# Shaping a nanobody against an HTH iclR-type domain

The surface this nanobody covers combines a tyrosine-bearing loop, an exposed strand and a stretch of proline, leucine, valine and isoleucine side chains, with acidic residues nearby. It belongs to an HTH iclR-type domain-containing protein from a Candidatus Aenigmatarchaeota archaeon. All structures and outcomes here come from prediction, not from measured binding.

Target sequence: MEKSKRPSFYKNTSENVLKIFDVLKKARDEDGSYLTVSEISRRSGLHRWTVSRTIDMYMSQFLDVVMPEELEHVGVKIKLVRLSDPGIKKDAVLRSIRIKI

Starting nanobody: QVQLQESGGGLVQPGGSLRLSCAASGSITSNYIIGWYRQAPGKQREQVATIIVRDLTNYADSVKGRFTISRDNAKNTVYLQMNSLKPEDTAVYYCNAKEPKGNKLENDSWGQGTQVTVSS

Here is the predicted structure of the unmutated complex.
């Protein structure tokens, strides 16, 4: 198995994706709810910046993401997230990360 | 498509309180973004308070600490508790609901408004 040039950075990315996926999968299965980045942060234990960046860079193709830009002019900046399909498998998401990294 | 009806407006003295209600005809699920907006004569409509998915709330700076938005899902109703009212709070108050679907906010619904007048 070859070492990555930046192994701790890329190993942490996969771990972050898995934590976020598990939160989103559970919420999708329970009631189909969207979650805010702040709520994903709270449930996953990841910092909000880490959650938002990880979603945007590695997970967007598997997610419904709503950013209500019409509220931006009043200072409301939020990102609402859910798995786009409740049937998405963790392995498919992990496989996608390997290609990108 | 939900239909929204505001109530609870009226005339109140400075320092007084009012509670506005926004009753929905359809189910307002936890996914809805629901807000109170106000418009004074000759001014643009401005956001006052928003409740976003479950319990996340946001307030205009001018009302923080005085106004509280809340939701009663059993009654399909959102409330705006307005305390320590000032003459500058005088406006028509509107309820708005938006629903996230896929990657967009859809089903943007507005009520007809309720007048709030703060005057001695």
């Amino acid at each position: 198995m070859e070492k990555s040039k930046r192994p701790s950075f890329y190993k942490n990315t996969s771990e972050n994706v898995l934590k976020i996926f598990d939160v989103l999968k559970k919420a999708r299965d329970e009631d189909g709810s969207y979650l805010t980045v702040s709520e994903i942060s709270r449930r996953s234990g990841l910092h909000r910046w880490t959650v938002s960046r990880t979603i945007d860079m590695y997970m967007s193709q598997f997610l419904d993401v709503v950013m209500p830009e019409e509220l931006e002019h009043v200072g409301v900046k939020i990102k609402l997230v859910r798995l786009s399909d409740p049937g998405i498998k963790k392995d498919a998401v992990l496989r996608s990360i390997r290609i990108k990294i | 498509q939900v239909q929204l009806q505001e109530s609870g407006g009226g005339l109140v003295q400075p320092g007084g309180s009012l509670r506005l209600s926004c009753a929905a005809s359809g189910s307002i699920t936890s996914n809805y973004i629901i807000g109170w907006y106000r418009q004074a004569p000759g001014k643009q409509r401005e956001q006052v308070a928003t409740i976003i998915v479950r319990d996340l709330t946001n307030y205009a700076d001018s009302v923080k600490g005085r106004f509280t938005i809340s939701r009663d899902n059993a009654k399909n109703t959102v409330y705006l508790q307005m305390n320590s009212l000032k003459p500058e709070d005088t406006a028509v108050y509107y309820c708005n609901a938006k629903e996230p679907k896929g990657n967009k906010l859809e089903n943007d619904s507005w009520g007809q408004g309720t007048q709030v007048t703060v005057s001695s």

Numbering is sequential along each chain, not by an antibody scheme. Every substitution is in the binder, and each mutant is built on and compared with the reference, the best design so far.

## Pro100Gly + Gly102Tyr

In the starting CDR3, Pro100 rests against target Tyr34, and Gly102 hydrogen-bonds to the same residue through its backbone. The calculation strongly disfavors this mutant. No reliable pose emerges, so its contacts are unknown. Added flexibility at 100 or bulk at 102 may unsettle the loop.

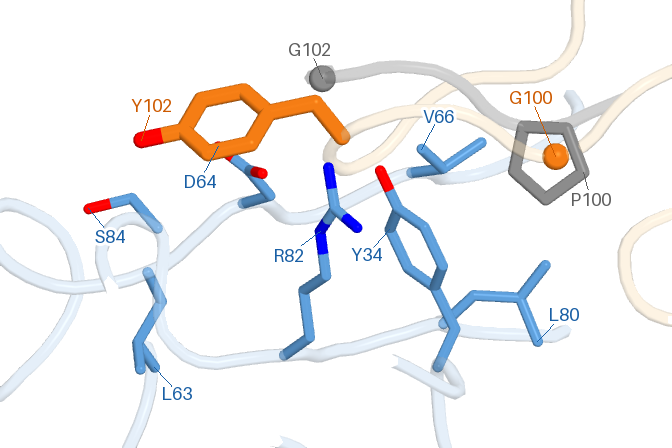
Pro100Gly + Gly102Tyr laid onto the reference pose near target Tyr34 and Val66, with old side chains gray, new ones orange and target residues blue. The close-ups each come from a single predicted structure, whose polar contacts are dashed; the discussion ignores those that don't recur across predictions.

## Ser30Gly + Leu105Ile

Ser30 in CDR1 grazes target Ser33, while Leu105 in CDR3 lies against target Val66 and Pro68. The result is essentially neutral, and the reference stays. Gly30 has no steady contact and Ile105 keeps only Val66, so the lost contacts appear dispensable here.

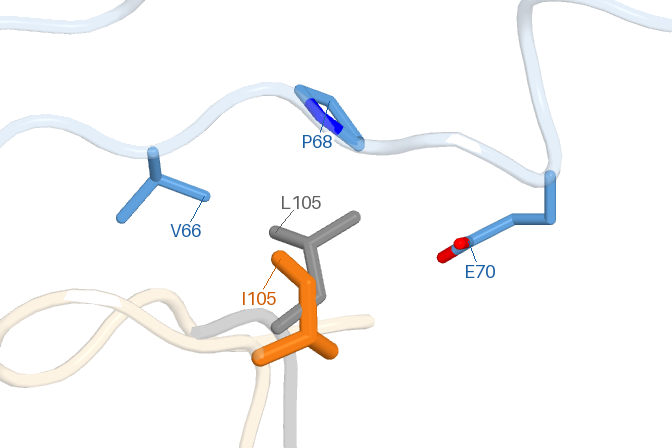
Leu105Ile beside target Val66, Pro68 and Glu70.

## Pro100Phe + Lys101Tyr

Aromatic rings replace binder Pro100, which leans on target Tyr34, and Lys101, which only brushes it. This pair is heavily disfavored and cannot be placed with confidence. The loop may lack room for the rings, though neither can be blamed individually.

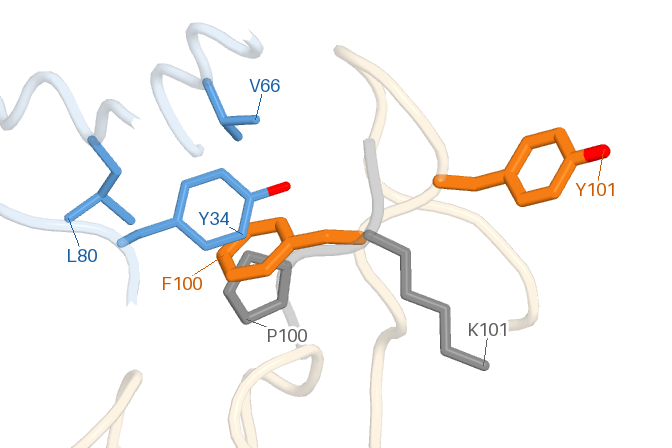
Pro100Phe + Lys101Tyr with target Tyr34, Val66 and Leu80.

## Gly102His

Binder Gly102, whose backbone bonds to target Tyr34, now changes alone. The calculation shows no real preference, so glycine stays. His102 preserves the bond, plausibly because it needs no particular side chain. Elsewhere, binder Lys98 gains a salt bridge to target Glu70 while binder Arg54 loses one to target Asp31.

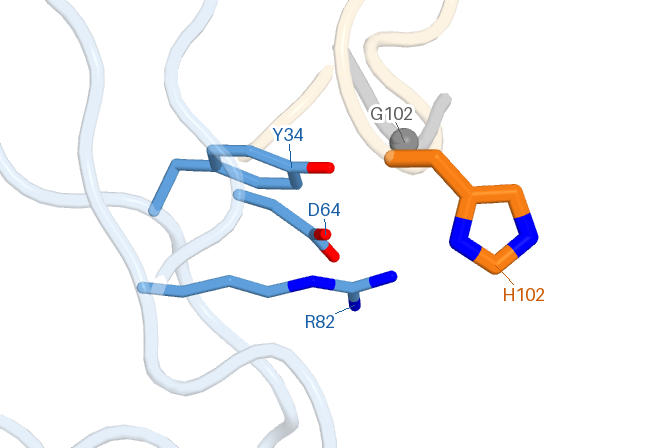
Gly102His near target Tyr34, Asp64 and Arg82.

## Gly102Ser + Leu105Ile

These substitutions affect Gly102, the backbone partner of target Tyr34, and Leu105, which covers target Val66 and Pro68. The mutant is disfavored. Ser102 keeps the bond, Ile105 touches only Val66, and binder Pro100 also reaches Val66. Since Ile105 is tolerated alongside Gly30, serine or the combination may be responsible, but the contacts do not show why.

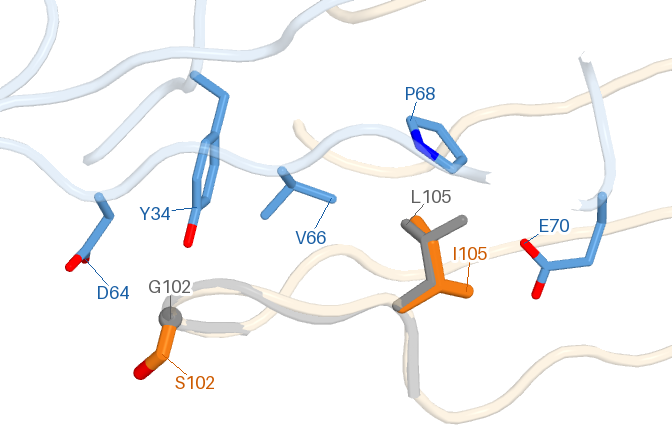
Gly102Ser + Leu105Ile with target Tyr34, Val66 and Pro68.

## Ser30Val + Asn58Phe

Binder Ser30 scarcely reaches target Ser33, and Asn58 in CDR2 sits against target Val76. Favored by the calculation, this mutant becomes the reference. Val30 settles against Ser33, and Phe58 spans target Leu71, Val76 and Ile78, although binder Ile52 loses Ile78. Covering more nonpolar surface may help, but the credit cannot be divided between the substitutions.

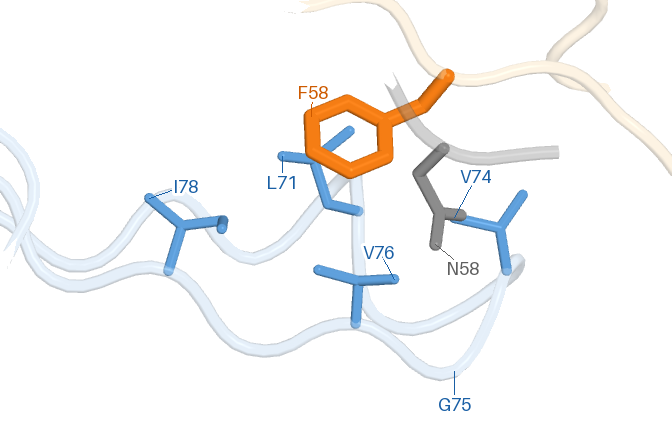
Asn58Phe among target Leu71, Val76 and Ile78.

## Ile33Ser + Leu105Ser

Binder Ile33, in CDR1, and Leu105 both contact target Pro68, and the leucine also meets target Val66. The calculation disfavors the two serines. Binder Ser33 and Gln47 gain hydrogen bonds to target Glu70 and His73 respectively, but Ser105 has no steady partner. The bonds from binder Gly102 to target Tyr34 and binder Asn103 to target Val65 disappear. The new polar contacts apparently cannot make up for a loosened CDR3.

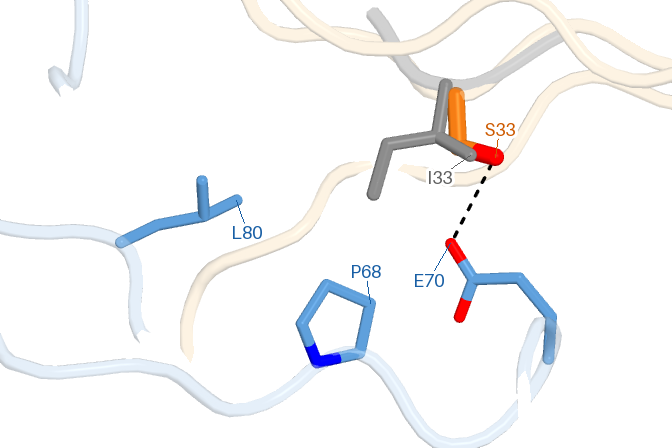
Ile33Ser near target Pro68, Glu70 and Leu80.

## Lys98Tyr + Asn103Leu

In CDR3, Lys98 lies along target Glu70, and Asn103 hydrogen-bonds to the backbone of target Val65. This combination is disfavored. Tyr98 touches and hydrogen-bonds to Glu70, while Leu103 trades its bond for contact with target Asp64. Removing a positive charge near one acid, or placing a hydrocarbon beside another, could be the cost.

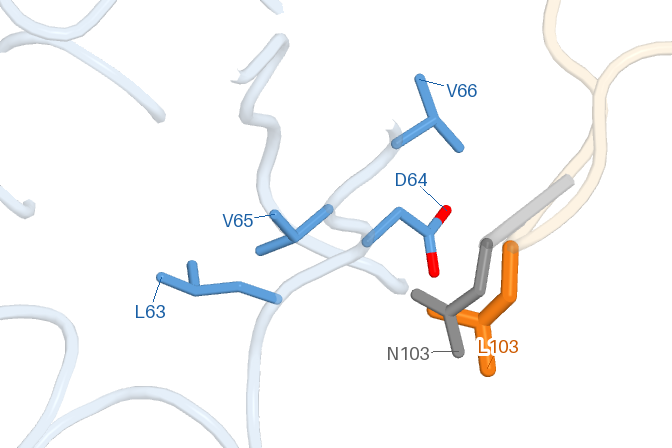
Asn103Leu beside target Asp64 and Val65.

## Ile33Leu + Asn103Ala

Binder Ile33 contacts target Pro68, and Asn103 bonds to target Val65. The mutant is neither favored nor disfavored, and is not kept. Leu33 retains Pro68, while Ala103 only skims the target strand. The asparagine's bond therefore seems expendable, at least in this pairing.

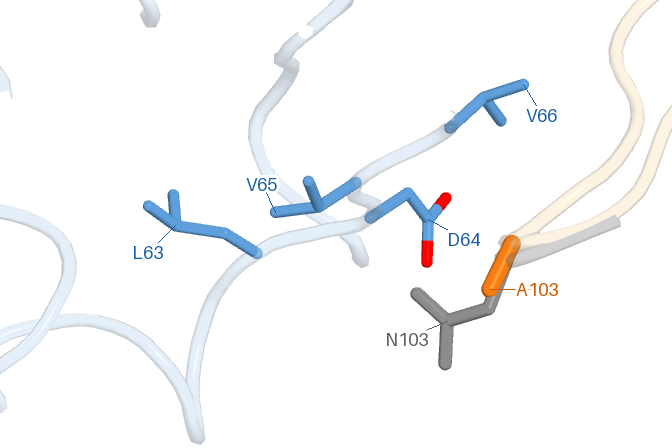
Asn103Ala along target Leu63, Asp64, Val65 and Val66.

## Lys98Arg

Binder Lys98, resting on target Glu70, becomes another positively charged residue. The calculation rates the two about equally, leaving the reference unchanged. Arg98 keeps the contact and adds a salt bridge to Glu70. The price of removing water from the charges may offset their attraction.

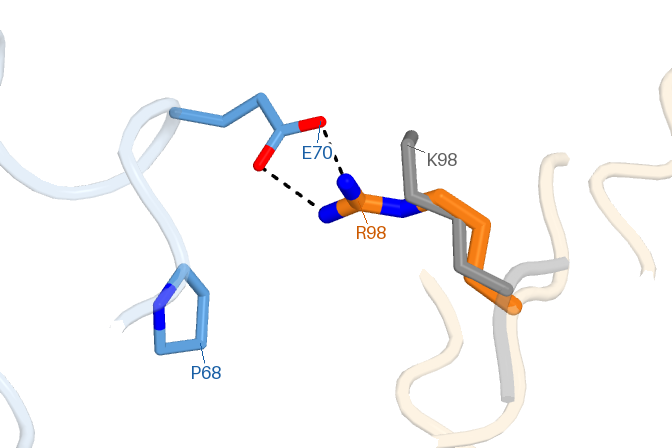
Lys98Arg with target Pro68 and Glu70.

## Leu105Gln

A polar side chain of similar size replaces binder Leu105, which lies on target Val66 and Pro68. It is disfavored by the calculation. Gln105 makes no lasting contact, and binder Gly102 and Asn103 lose their bonds to target Tyr34 and Val65. This single substitution suggests that a nonpolar residue at 105 helps hold the neighboring loop in place.

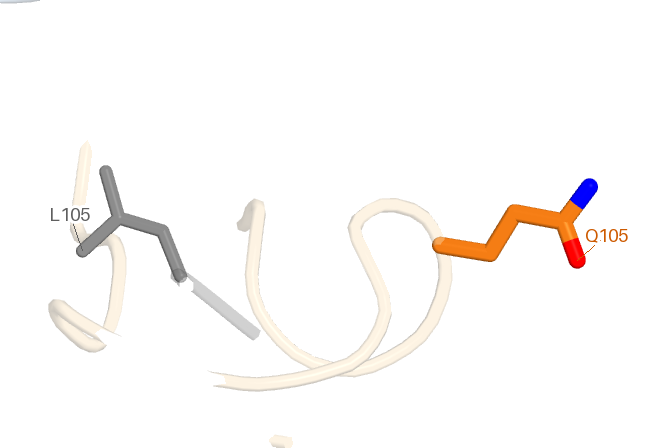
Leu105Gln, with the old binder laid onto the new pose and no target residue near enough to draw.

## Lys98Arg + Pro100Ala

Arginine again replaces Lys98 beside target Glu70, now with alanine replacing Pro100 against target Tyr34. The calculation favors the pair, and both are carried forward. Arg98 forms its salt bridge and Ala100 keeps Tyr34. Binder Lys101 gains a backbone hydrogen bond to that tyrosine, while binder Asn31 loses contact with target Ser33.

Because Lys98Arg alone is neutral, the gain points to Pro100Ala, by itself or together with arginine. Alanine may relieve proline's backbone constraint while staying compact.

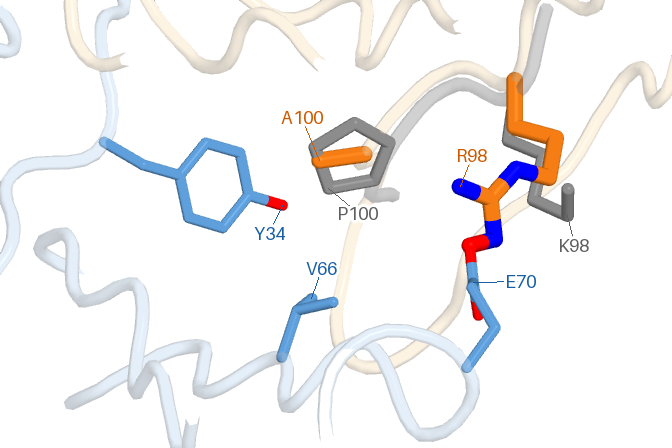
Lys98Arg + Pro100Ala near target Tyr34, Val66 and Glu70.

## Phe58Gly

This substitution removes the binder ring that covers target Leu71, Val76 and Ile78. The mutant is favored and becomes the reference. Gly58 hardly touches the target, but binder Ile33, Thr50 and Ile52 gain contacts with target Leu71, Val74 and Ile78 respectively. Binder Leu105 gives up target Pro68.

Removing the ring probably lets its neighbors settle onto the nonpolar patch. Even a well-packed side chain may stand in the way of a better overall fit.

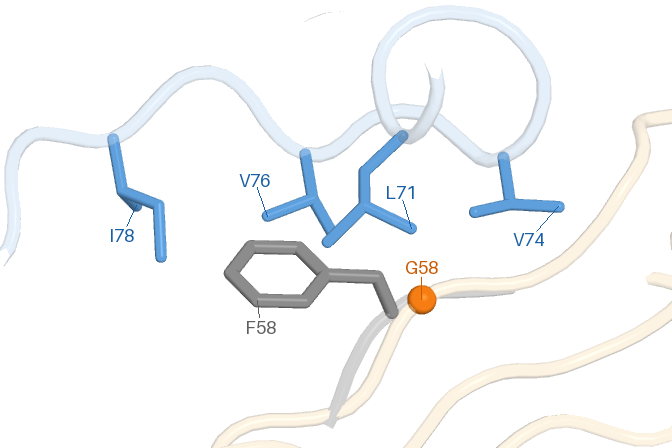
Phe58Gly with target Leu71, Val74, Val76 and Ile78.

## Leu105Asp

Binder Leu105, now resting on target Val66 alone, becomes acidic. The calculation disfavors this by a wide margin. Asp105 finds no steady partner, binder Lys101 and Gly102 lose their bonds to target Tyr34, and binder Arg98 loses packing against target Glu70. Binder Lys104 reaches Glu70 instead, and Lys101 pairs with target Asp64 while nearing the like-charged target Arg82. A carboxylate suits a valine surface poorly, which likely drives the rearrangement.

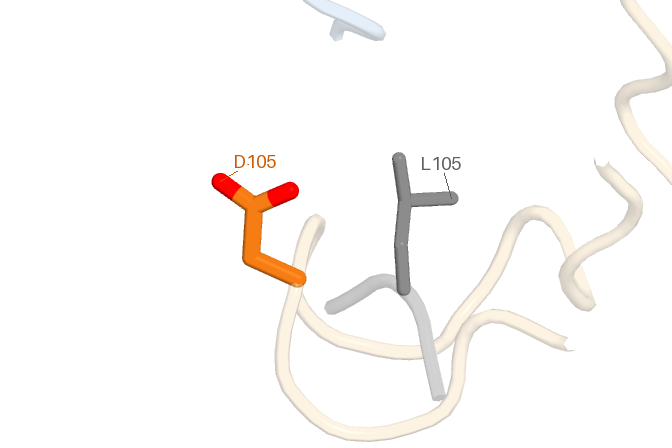
Leu105Asp, with the old binder superimposed on the new pose and no target residue within drawing range.

## Thr50Met + Ile52Met

In CDR2, Thr50 contacts target Leu71 and Val74, and Ile52 contacts target Leu71 and Ile78. The outcome is about even, so neither methionine is retained. Met50 adds target Val76, and Met52 shifts to target Leu80. Target Pro68 passes from binder Ile33 to Leu105, and binder Arg98 loses packing against target Glu70. Contact seems to be redistributed without net benefit.

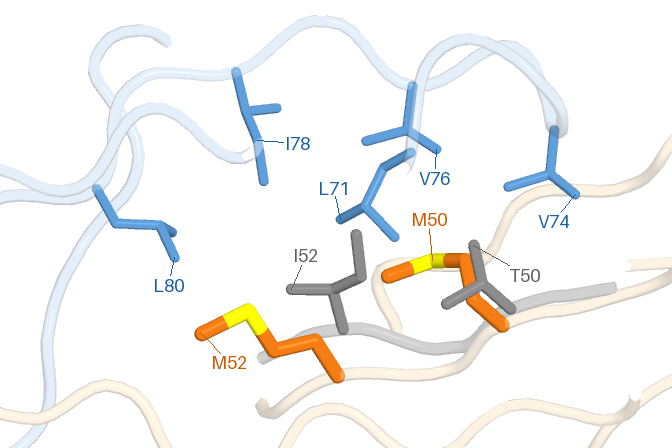
Thr50Met + Ile52Met among target Leu71, Val74, Val76, Ile78 and Leu80.

## Gly58Ala + Asn103Leu

Binder Gly58 lightly brushes target Val74 and Val76, while Asn103 bonds to target Val65. This mutant is strongly disfavored by the calculation. Ala58 presses on both nearby valines, Leu103 meets target Asp64, and binder Val53 reaches target Leu80. However, binder Ile33 loses target Leu71, and target Val74 loses both its contact with binder Thr50 and its backbone hydrogen bond with binder Tyr59. Even a methyl group may obstruct the close fit, although Leu103 could share the blame.

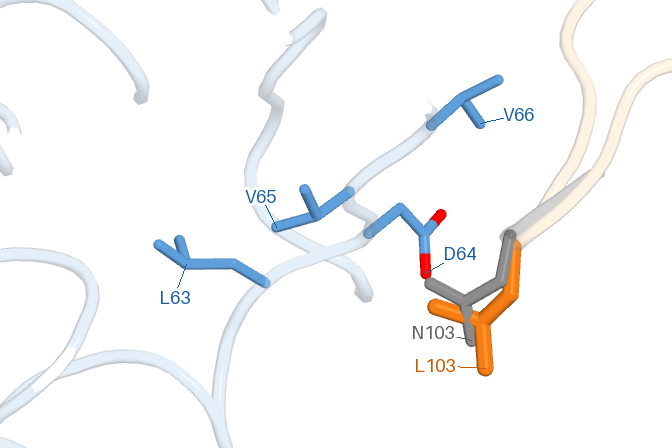
Asn103Leu alongside target Leu63, Asp64, Val65 and Val66.

## Asn31Ser + Ala100Glu

Asn31 in CDR1 hydrogen-bonds to the backbones of target Gly32 and Tyr34, and binder Ala100 sits against that tyrosine. The calculation sharply disfavors the change and yields no trustworthy pose. Serine may be too short to keep the bonds, or glutamate too large and charged for its site.

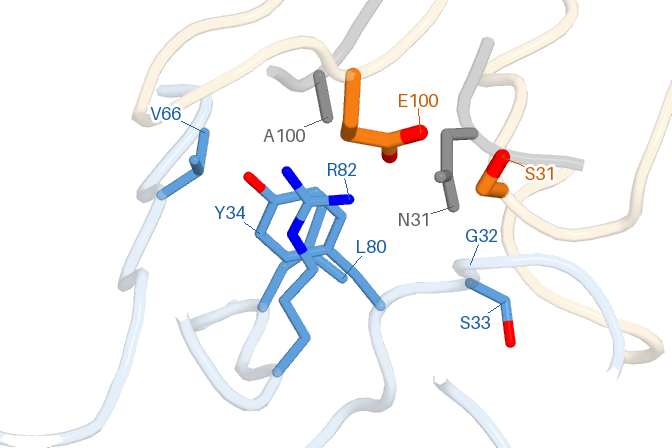
Asn31Ser + Ala100Glu with target Gly32, Ser33 and Tyr34.

## Gly58Asp + Leu105Phe

Binder Gly58 just reaches target Val74 and Val76, and Leu105 contacts target Val66. The pair is disfavored. Asp58 meets target Leu71, Phe105 spreads over target Val66, Met67, Pro68 and Leu80, and binder Val53 also gains Leu80. Yet binder Ile33 loses Leu71, and binder Gln47 and Thr50 lose Val74. Either the charge or the larger ring may shift the binder off this patch.

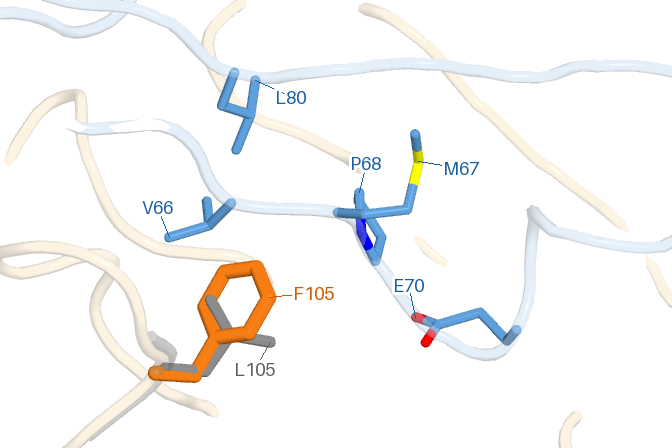
Leu105Phe beside target Val66, Met67, Pro68 and Leu80.

## Ser30Val + Lys98Arg + Pro100Ala + Asn58Gly

The best design carries these four substitutions, reaching glycine at 58 by way of phenylalanine. The calculation strongly favors it over the start, and its predicted interface is moderately confident.

Final sequence: QVQLQESGGGLVQPGGSLRLSCAASGSITVNYIIGWYRQAPGKQREQVATIIVRDLTGYADSVKGRFTISRDNAKNTVYLQMNSLKPEDTAVYYCNAREAKGNKLENDSWGQGTQVTVSS

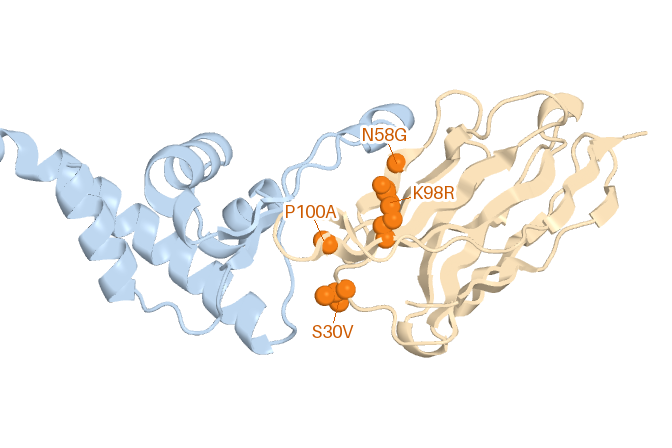
The final complex, with the target pale blue, the binder pale orange and side chains that differ from the start as orange spheres.

## What this target wants from a binder

Around target Tyr34, the predictions favor hydrogen bonds from binder Asn31 and the backbone of 101 and 102, with a compact alanine at 100. Mutants carrying glycine, phenylalanine or glutamate at 100 all lack a reliable pose, though each has a second substitution.

On target Leu71, Val74 and Ile78, they favor packing shared among binder Ile33, Thr50, Ile52 and Leu56, plus a backbone bond from Tyr59. Glycine at 58 appears to make room for this fit.

Against target Val66, they favor a medium-sized aliphatic residue at binder 105, with leucine the safest choice. Polar and especially acidic side chains there are the clearest thing to avoid. Lysine or arginine at binder 98 suits target Glu70, while the separate value of binder Val30 remains untested. Throughout, the predictions favor side chains that preserve their neighbors' contacts over those that simply touch more of the target.